Sequence changes in a nanobody designed against Immunity protein 7

The target is Immunity protein 7 of a polymorphic toxin system from Oryzihumus leptocrescens, possibly a single domain of it.

Target sequence: MPAGGHPDPTAYRAVEGRLRAATDRGAVLDDPSDTELLGLLEDIDAGEGSCLIVERLDDRSGQTYVQVLRTEADPGWEVEHRAGSPERHFHTVVGDIESAHHLVAGWALDRPDWLGSVPWTRVEFNP

Starting nanobody, numbered sequentially along the chain: EVQLVESGGGLVQAGGSLRLSCVASGIILSGRPLAWYRQPPGNERDWVATIVGDRTKYADSVKGRFTVSRDNAKNTLYLQMNSLEPEDTATYYCWDIRGNIWGQGTLVTVSS

Structure prediction before any mutation:
Amino acid sequence: MPAGGHPDPTAYRAVEGRLRAATDRGAVLDDPSDTELLGLLEDIDAGEGSCLIVERLDDRSGQTYVQVLRTEADPGWEVEHRAGSPERHFHTVVGDIESAHHLVAGWALDRPDWLGSVPWTRVEFNP
Amino acid sequence: EVQLVESGGGLVQAGGSLRLSCVASGIILSGRPLAWYRQPPGNERDWVATIVGDRTKYADSVKGRFTVSRDNAKNTLYLQMNSLEPEDTATYYCWDIRGNIWGQGTLVTVSS
Repeated sequence: MPAGGHPDPTAYRAVEGRLRAATDRGAVLDDPSDTELLGLLEDIDAGEGSCLIVERLDDRSGQTYVQVLRTEADPGWEVEHRAGSPERHFHTVVGDIESAHHLVAGWALDRPDWLGSVPWTRVEFNP
Repeated sequence: EVQLVESGGGLVQAGGSLRLSCVASGIILSGRPLAWYRQPPGNERDWVATIVGDRTKYADSVKGRFTVSRDNAKNTLYLQMNSLEPEDTATYYCWDIRGNIWGQGTLVTVSS
């Protein structure tokens, strides 16, 4: 049984990640690089998609992912991440593609700065 | 087993309307990113619309004519198609993006 707490925040992945990136336009990338994630966001910014989802497949429950939605409203990028359960689901909005990419790539590549770089709002889900 | 089943297709005159349904079993659709695609005869599947949460996006060719909605109580995704044109003739599919699950499709034929 795993510990009931958050993983050590200073730990880095020592071995290949098990990530899957997908867009609503059918793009699918396994273990995407920083540059590949930017490319998917650039496609969305150019109108070749609306959303990007990146999921950690080693969480077989499907509850560990980041999601980006390009909106027409200001700012223009909604970013959400789920950290293992519906109760740990967080939302922010950012104004440019560089900020969206920082969050997605930081999450995906387990960088130290992404989580603290923006204010997150916990989202409640009611059935 | 997770399944998506489309229905509501048929033959309709140009200018007419149809509502397609996509009923899910084995998976809860609420909150999930979903899309509608269509495959015209002899062509590849084309993106029609996406819904994420309460946000919707549409292909330019269908904006103002098609509307996506979701009924969470019925676990169903809808596509309301108005002002149909012969160019809308296609097999229509719903798609669960995260699970990469496609329905079997429902045929829409728009006669001139």

All structures and binding effects described here are predictions, and none has been measured.

Candidate 1. With V52I in CDR2 and I97L in CDR3, the predicted interface is far less stable than that of the starting design, which remains the incumbent. Binder Ile52 keeps valine's contacts with target Cys51 and Leu69 and adds Gln67. Binder Leu97 stays against target Asp24 but trades Ile53 for Thr23, and neighbouring Arg98 loses its salt bridge to target Glu55. Crowding at 52 or altered branching at 97 could be responsible.

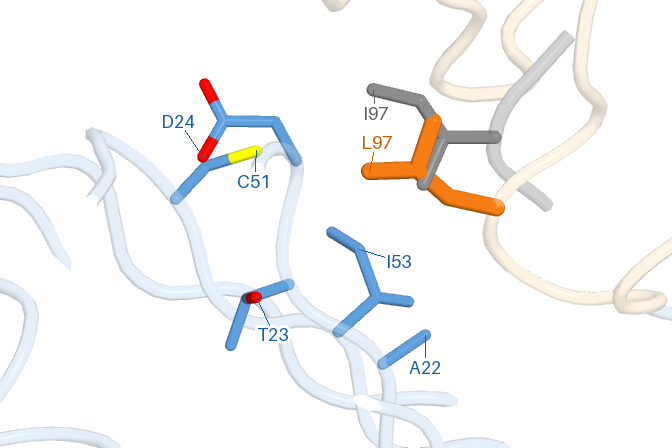
I97L beside target Thr23, Asp24 and Ile53, with the old side chain gray, the new one orange and target residues blue. Dashes in these pictures mark polar contacts in a single prediction; a bond that most other predictions lack is treated as absent in the text.

Candidate 2. K57R in CDR2 and N100D in CDR3, computed against the incumbent, come out positive for binding, and both are carried forward. Binder Arg57 preserves lysine's packing on target Ser50, hydrogen bond to the Arg70 backbone and salt bridge to Glu72. Its broader tip also packs against Leu69 and Glu72. Binder Asn100 only grazed target Arg20, and Asp100 has no lasting contact. Arginine is the likelier contributor, though it is not tested alone.

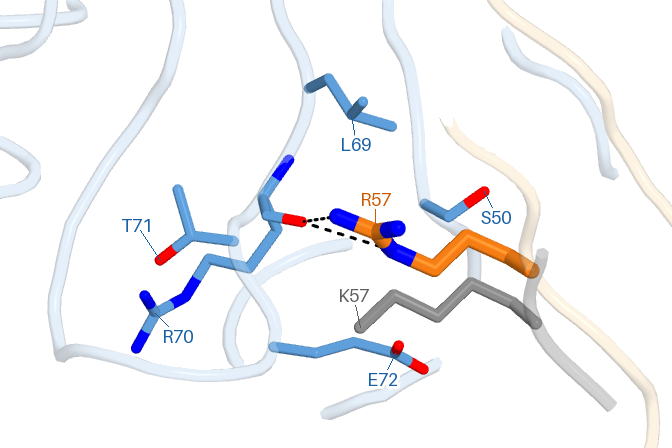
K57R among target Ser50, Leu69, Arg70 and Glu72.

Candidate 3. Checked in silico, R32Y in CDR1 with R57Y in CDR2 looks like a downgrade, so the incumbent stays. Binder residue 32 has no steady contact before or after. Tyr57 still meets target Ser50 and the Arg70 backbone, but gives up the Leu69 packing and the Glu72 salt bridge. A neutral ring probably suits this acidic neighbourhood less well than a flexible, positive side chain.

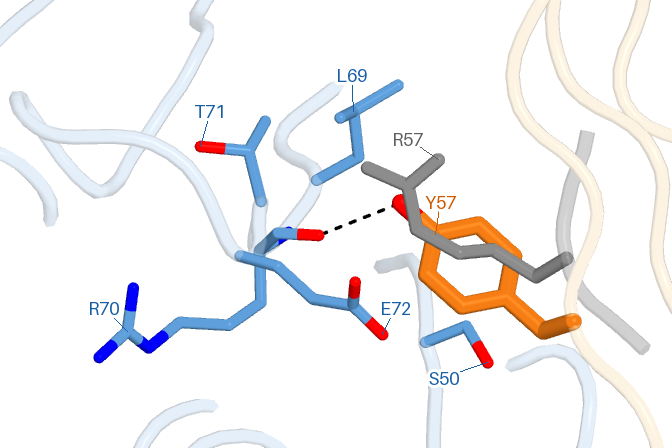
R57Y beside target Ser50, Leu69, Arg70 and Glu72.

Candidate 4. After V52A in CDR2, predicted binding is stronger, and this becomes the incumbent. Binder Ala52 lets go of target Cys51 but keeps Leu69. The gains appear in CDR1, where Ile28 now packs on target Gln63 and Pro86 and the Ser30 backbone hydrogen bonds to target Arg82. These come despite the loss of a salt bridge from binder Arg55 to target Glu80. A smaller side chain may let the nanobody settle so that CDR1 reaches the target.

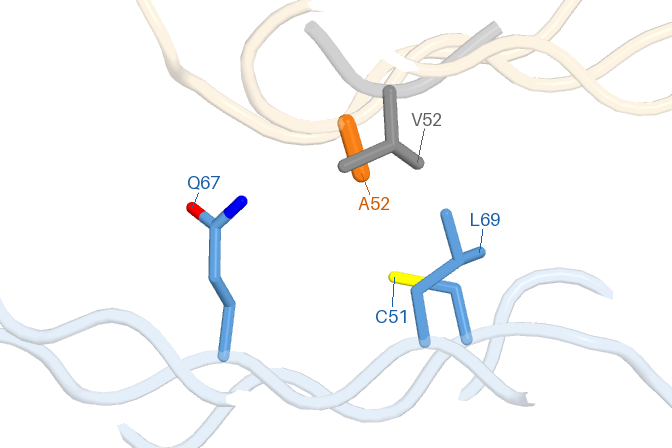
V52A facing target Cys51, Gln67 and Leu69.

Candidate 5. G31D in CDR1 can be called a heavy loser for predicted binding, and it is discarded. Binder Gly31 made a backbone hydrogen bond to target Gln67, whereas Asp31 forms a salt bridge with target Arg82. That pairing looks attractive, but the target contacts of binder Ile28 and the Ser30 backbone disappear. Glycine may permit a loop shape or close approach that a side chain obstructs.

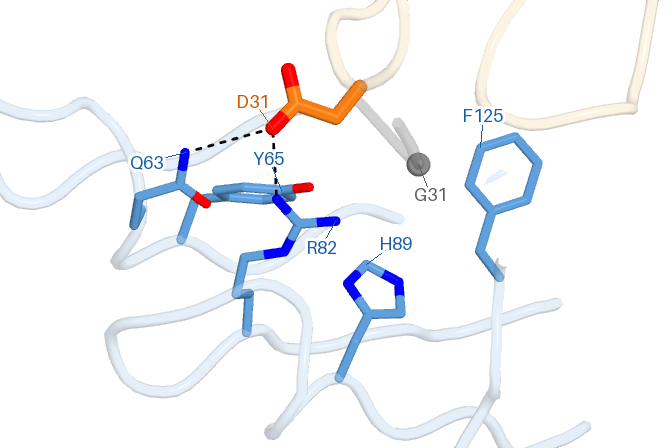
G31D near target Tyr65, Arg82 and Phe125.

Candidate 6. Combining G31D in CDR1 with R57T in CDR2 gives an interface that is plausibly far less stable, and neither is kept. The nanobody shifts on the target. Binder Asp31 pairs with target Arg82 and touches Phe125, again at the expense of the Ile28, Ser30 and Gly31 contacts. Short Thr57 hydrogen bonds to target Ser50 but loses arginine's reach along residues 69 to 72. Since G31D does so poorly alone, the cost of threonine is uncertain.

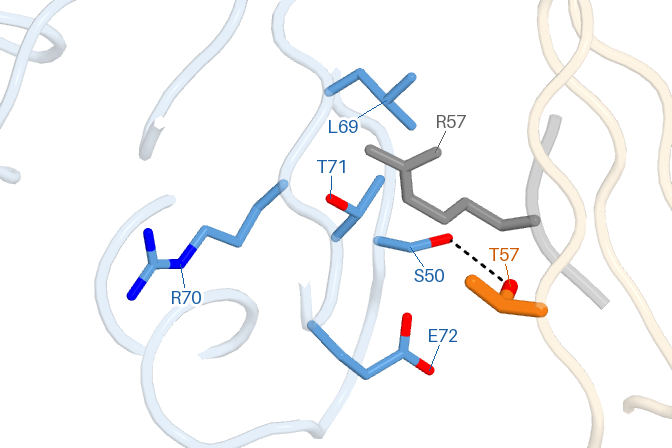
R57T beside target Ser50, Leu69, Arg70, Thr71 and Glu72.

Candidate 7. For A52V and R57K, both in CDR2, the computed outcome is strongly negative for binding, and the incumbent holds. Both restore starting residues. Binder Val52 packs on target Cys51 instead of Leu69. Lys57 makes a salt bridge to target Glu72, which arginine lacks in this incumbent, but loses packing on Leu69, Thr71 and Glu72. Binder Ile28 and Ser30 also lose the contacts that arrived with Ala52, supporting the idea that size at 52 influences how CDR1 sits.

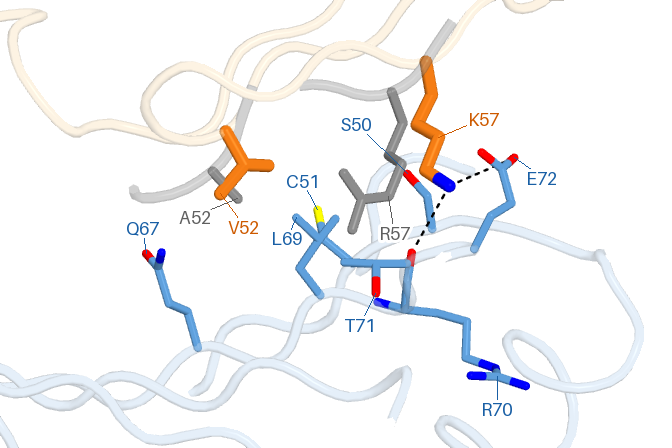
R57K and A52V facing target Ser50, Cys51, Leu69, Arg70 and Glu72.

Candidate 8. T50K in CDR2 with I97T in CDR3 looks like a large downgrade in silico and is set aside. Binder Thr50 hydrogen bonded to target Asp24, and Ile97 packed along target Ala22, Thr23 and Asp24. The candidate docks differently, with Lys50 at target Leu69 and Glu80, and Thr97 hydrogen bonded to target Gln67. Either a long charged residue at 50 or a smaller polar one at 97 could have loosened the hold around Asp24.

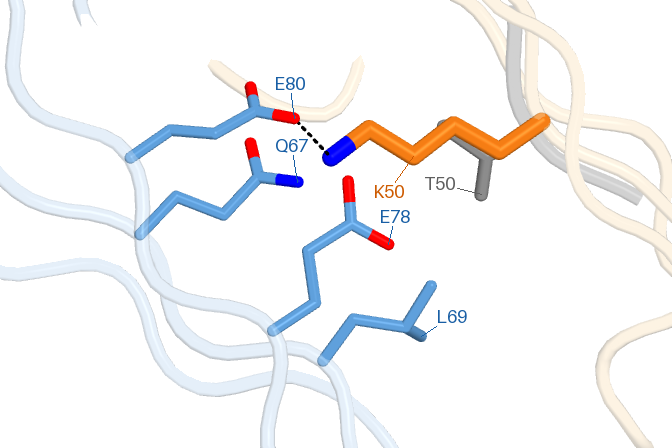
T50K near target Gln67, Leu69, Glu78 and Glu80, with the old binder laid onto the new pose.

Candidate 9. With I28T and P33L in CDR1, binding is expected to be much weaker, so the incumbent is retained. Binder Thr28 fails to keep isoleucine's contacts with target Gln63 and Pro86. Pro33 nestled against target Cys51, Ile53 and Gln67, while Leu33 reaches only Cys51. The pose moves, and the backbone hydrogen bonds of binder residues 30 and 31 break. Proline's compact ring may both fit this strand surface and brace the loop.

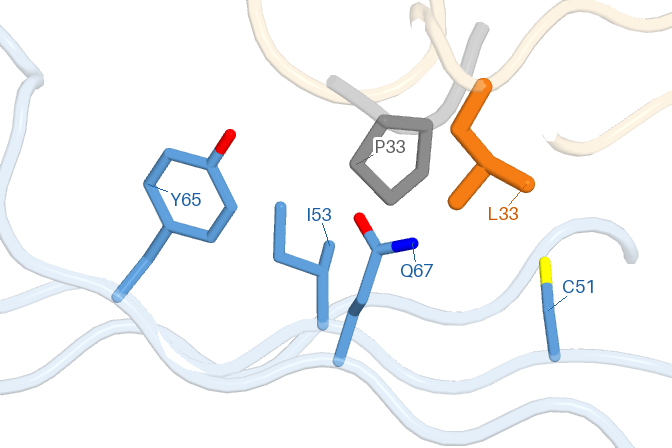
P33L against target Cys51, Ile53 and Gln67.

Candidate 10. P33Q in CDR1 rates as a heavy loser for modelled binding and is dropped. No reliable binding arrangement emerges, so there are no new contacts to compare with those of binder Pro33. A flexible, polar glutamine is presumably a poor substitute for a rigid, nonpolar ring over target Cys51 and Ile53. This single replacement shows how much the prediction depends on the proline.

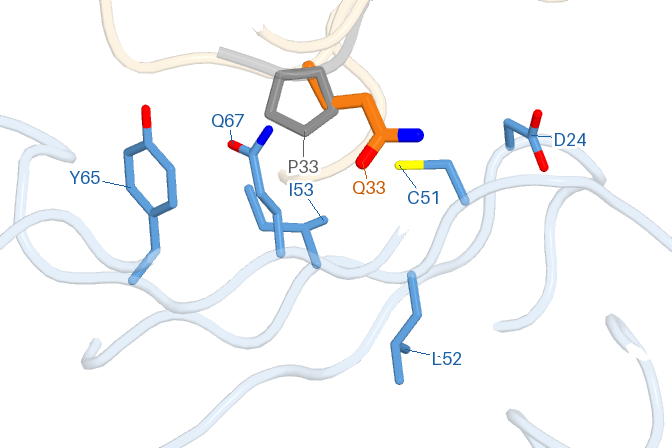
P33Q near target Cys51, Ile53 and Gln67, with the variant laid onto the earlier design's pose.

Candidate 11. After S30Y and G31M in CDR1, the modelled interface is much less stable, and the incumbent is unchanged. Both large side chains pack on target Phe125, which binder Ser30 already touched. The backbone hydrogen bonds to target Arg82 and Gln67 are lost, along with binder Ile28's packing and the salt bridge from binder Arg32 to target Glu55. The added bulk seems to displace a closely fitted loop.

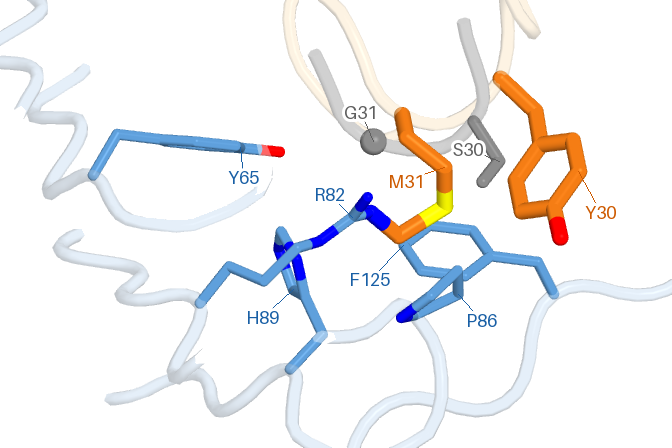
G31M and S30Y near target Arg82, Pro86 and Phe125.

Candidate 12. A52R and T56A in CDR2 compute as strongly negative for binding relative to the incumbent, and both are rejected. The nanobody cannot be placed with confidence. Binder Thr56 only brushed target Glu72, so suspicion falls on Arg52, which puts a long charged chain where alanine lay against target Leu69. That would fit a preference for a small residue, although the pair is not separated.

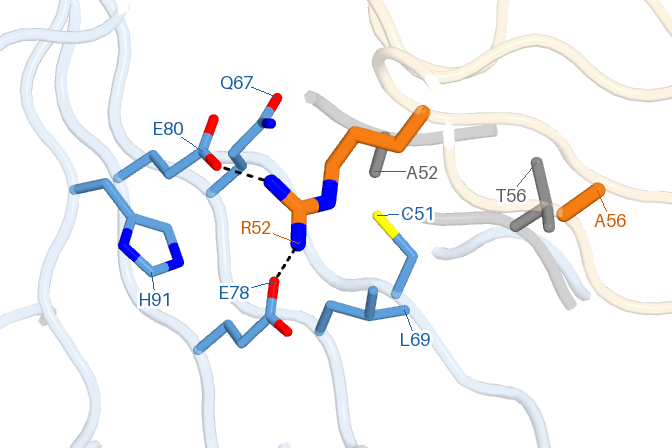
A52R and T56A near target Cys51, Gln67, Leu69, Glu78 and Glu80.

Candidate 13. In silico, G53N in CDR2 appears to be a downgrade, and glycine stays. Binder Gly53 lay at the edge of contact with target Gln67, Glu80 and Phe125. Asn53 hydrogen bonds to Glu80, but binder Ile28 loses its packing and the Gly31 backbone switches from target Gln67 to Tyr65. The new bond apparently does not repay the disturbance to CDR1.

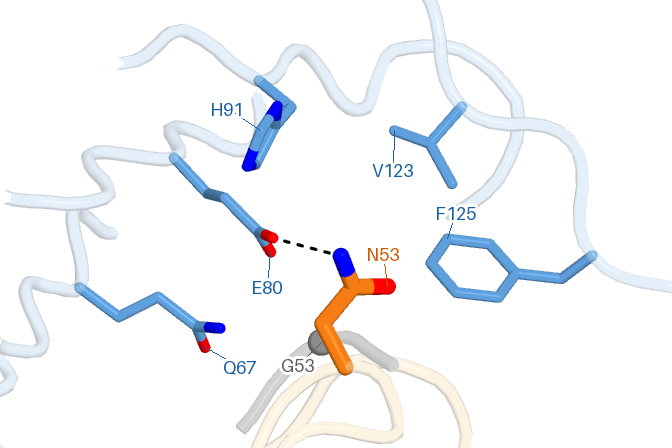
G53N among target Gln67, Glu80 and Phe125.

Candidate 14. Predicted binding after I28W in CDR1 is weaker, and the replacement is not adopted. Binder Trp28 keeps target Gln63 but loses Pro86, and binder Arg98 comes off target Ile53. A broad, flat ring may fit between Gln63 and Pro86 less well than a branched aliphatic group.

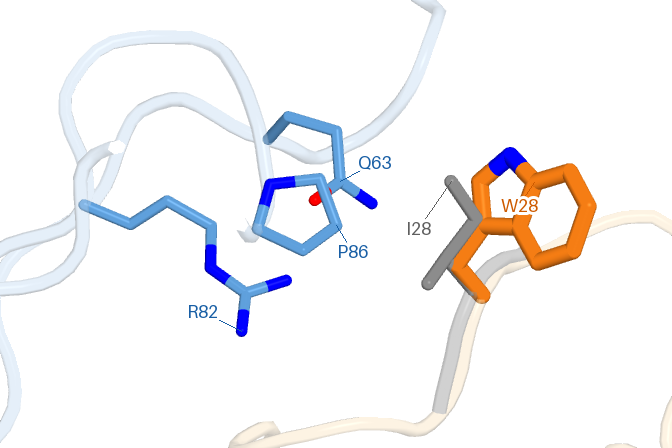
I28W beside target Gln63, Arg82 and Pro86.

Candidate 15. S30N with R32N in CDR1 can be called about neutral for predicted binding, which leaves the incumbent in place. Binder Asn30 preserves serine's backbone bond to target Arg82 and packing on Phe125, and adds Pro86. Asn32 surrenders arginine's salt bridge to target Glu55 and hydrogen bond to the Gly62 backbone, although binder Arg98 takes up the latter. Gly31's bond to target Gln67 also goes. Gains and losses may cancel, or these particular contacts may matter little.

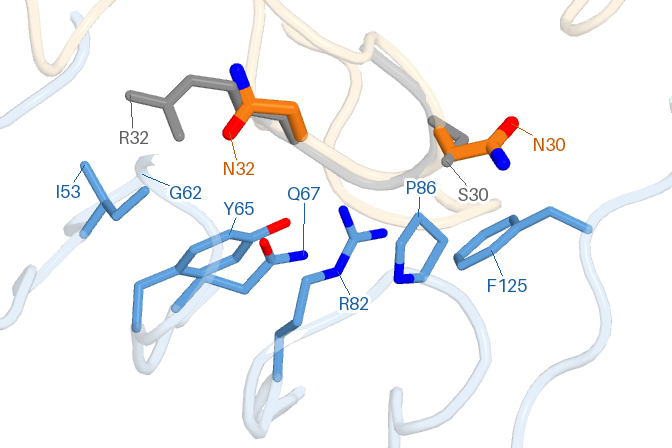
S30N and R32N near target Gly62, Tyr65, Arg82, Pro86 and Phe125.

Candidate 16. With T50V and R55G in CDR2, the predicted interface is more stable, and both are carried forward. Valine resembles threonine with a methyl in place of the hydroxyl. Binder Val50 therefore loses the hydrogen bond to target Asp24, but still packs there and now also meets Cys51, while framework Trp47 supplies a hydrogen bond to Asp24. Binder Gly55 gives up arginine's salt bridge to target Glu78 and hardly touches Glu78 or Leu69. Better nonpolar packing or a more relaxed CDR2 turn might explain the gain, but the contacts do not show why removing Arg55 is tolerated.

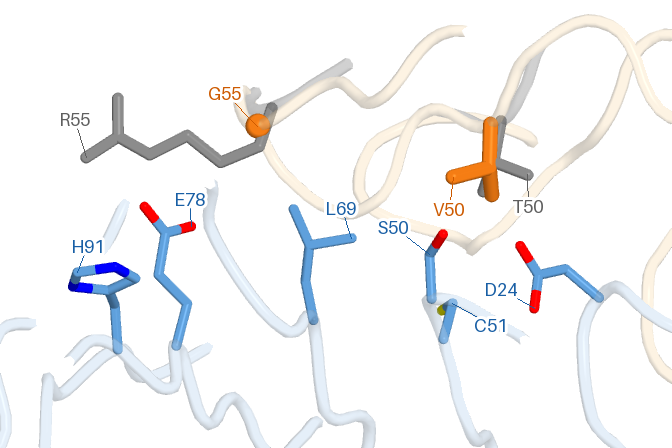
T50V and R55G near target Asp24, Cys51, Leu69 and Glu78.

Candidate 16 is the best design overall. It carries T50V, V52A, R55G, K57R and N100D, has a confidently modelled interface, and is predicted to bind far better than the starting nanobody.

Final sequence: EVQLVESGGGLVQAGGSLRLSCVASGIILSGRPLAWYRQPPGNERDWVAVIAGDGTRYADSVKGRFTVSRDNAKNTLYLQMNSLEPEDTATYYCWDIRGDIWGQGTLVTVSS

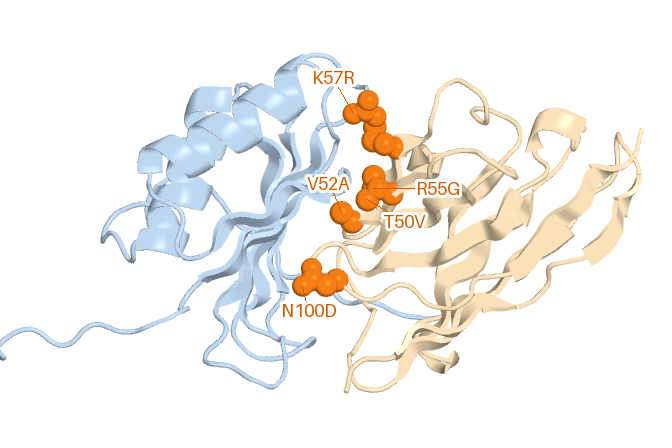
The final complex, with the target pale blue, the binder pale orange and side chains that differ from the start as orange spheres.

Against this target, the predictions favor compact nonpolar residues over the strand surface around Cys51 and Ile53: proline at binder position 33, isoleucine at 97 and valine at 50, though only the proline is tested alone. Framework Tyr37 and Trp47 and CDR3 Trp95 gather around target Asp24, but are never varied. Positive side chains suit the acidic flanks, with binder Arg57 lying along target Arg70 to Glu72 and binder Arg98 pairing with target Glu55.

The predictions also favor leaving room, with alanine at binder position 52 and glycines at 31 and 53. These appear to let Ile28 reach target Gln63 and Pro86, and the CDR1 backbone bond to target Arg82 and Gln67. Binder position 30 accepts serine or asparagine, and the arginines at 32 and 55 seem dispensable in the combinations tried. The changes to avoid are replacing Pro33, enlarging residue 31, 52 or 53, putting tryptophan at 28, and gaining a salt bridge or hydrogen bond at the expense of the fit of CDR1.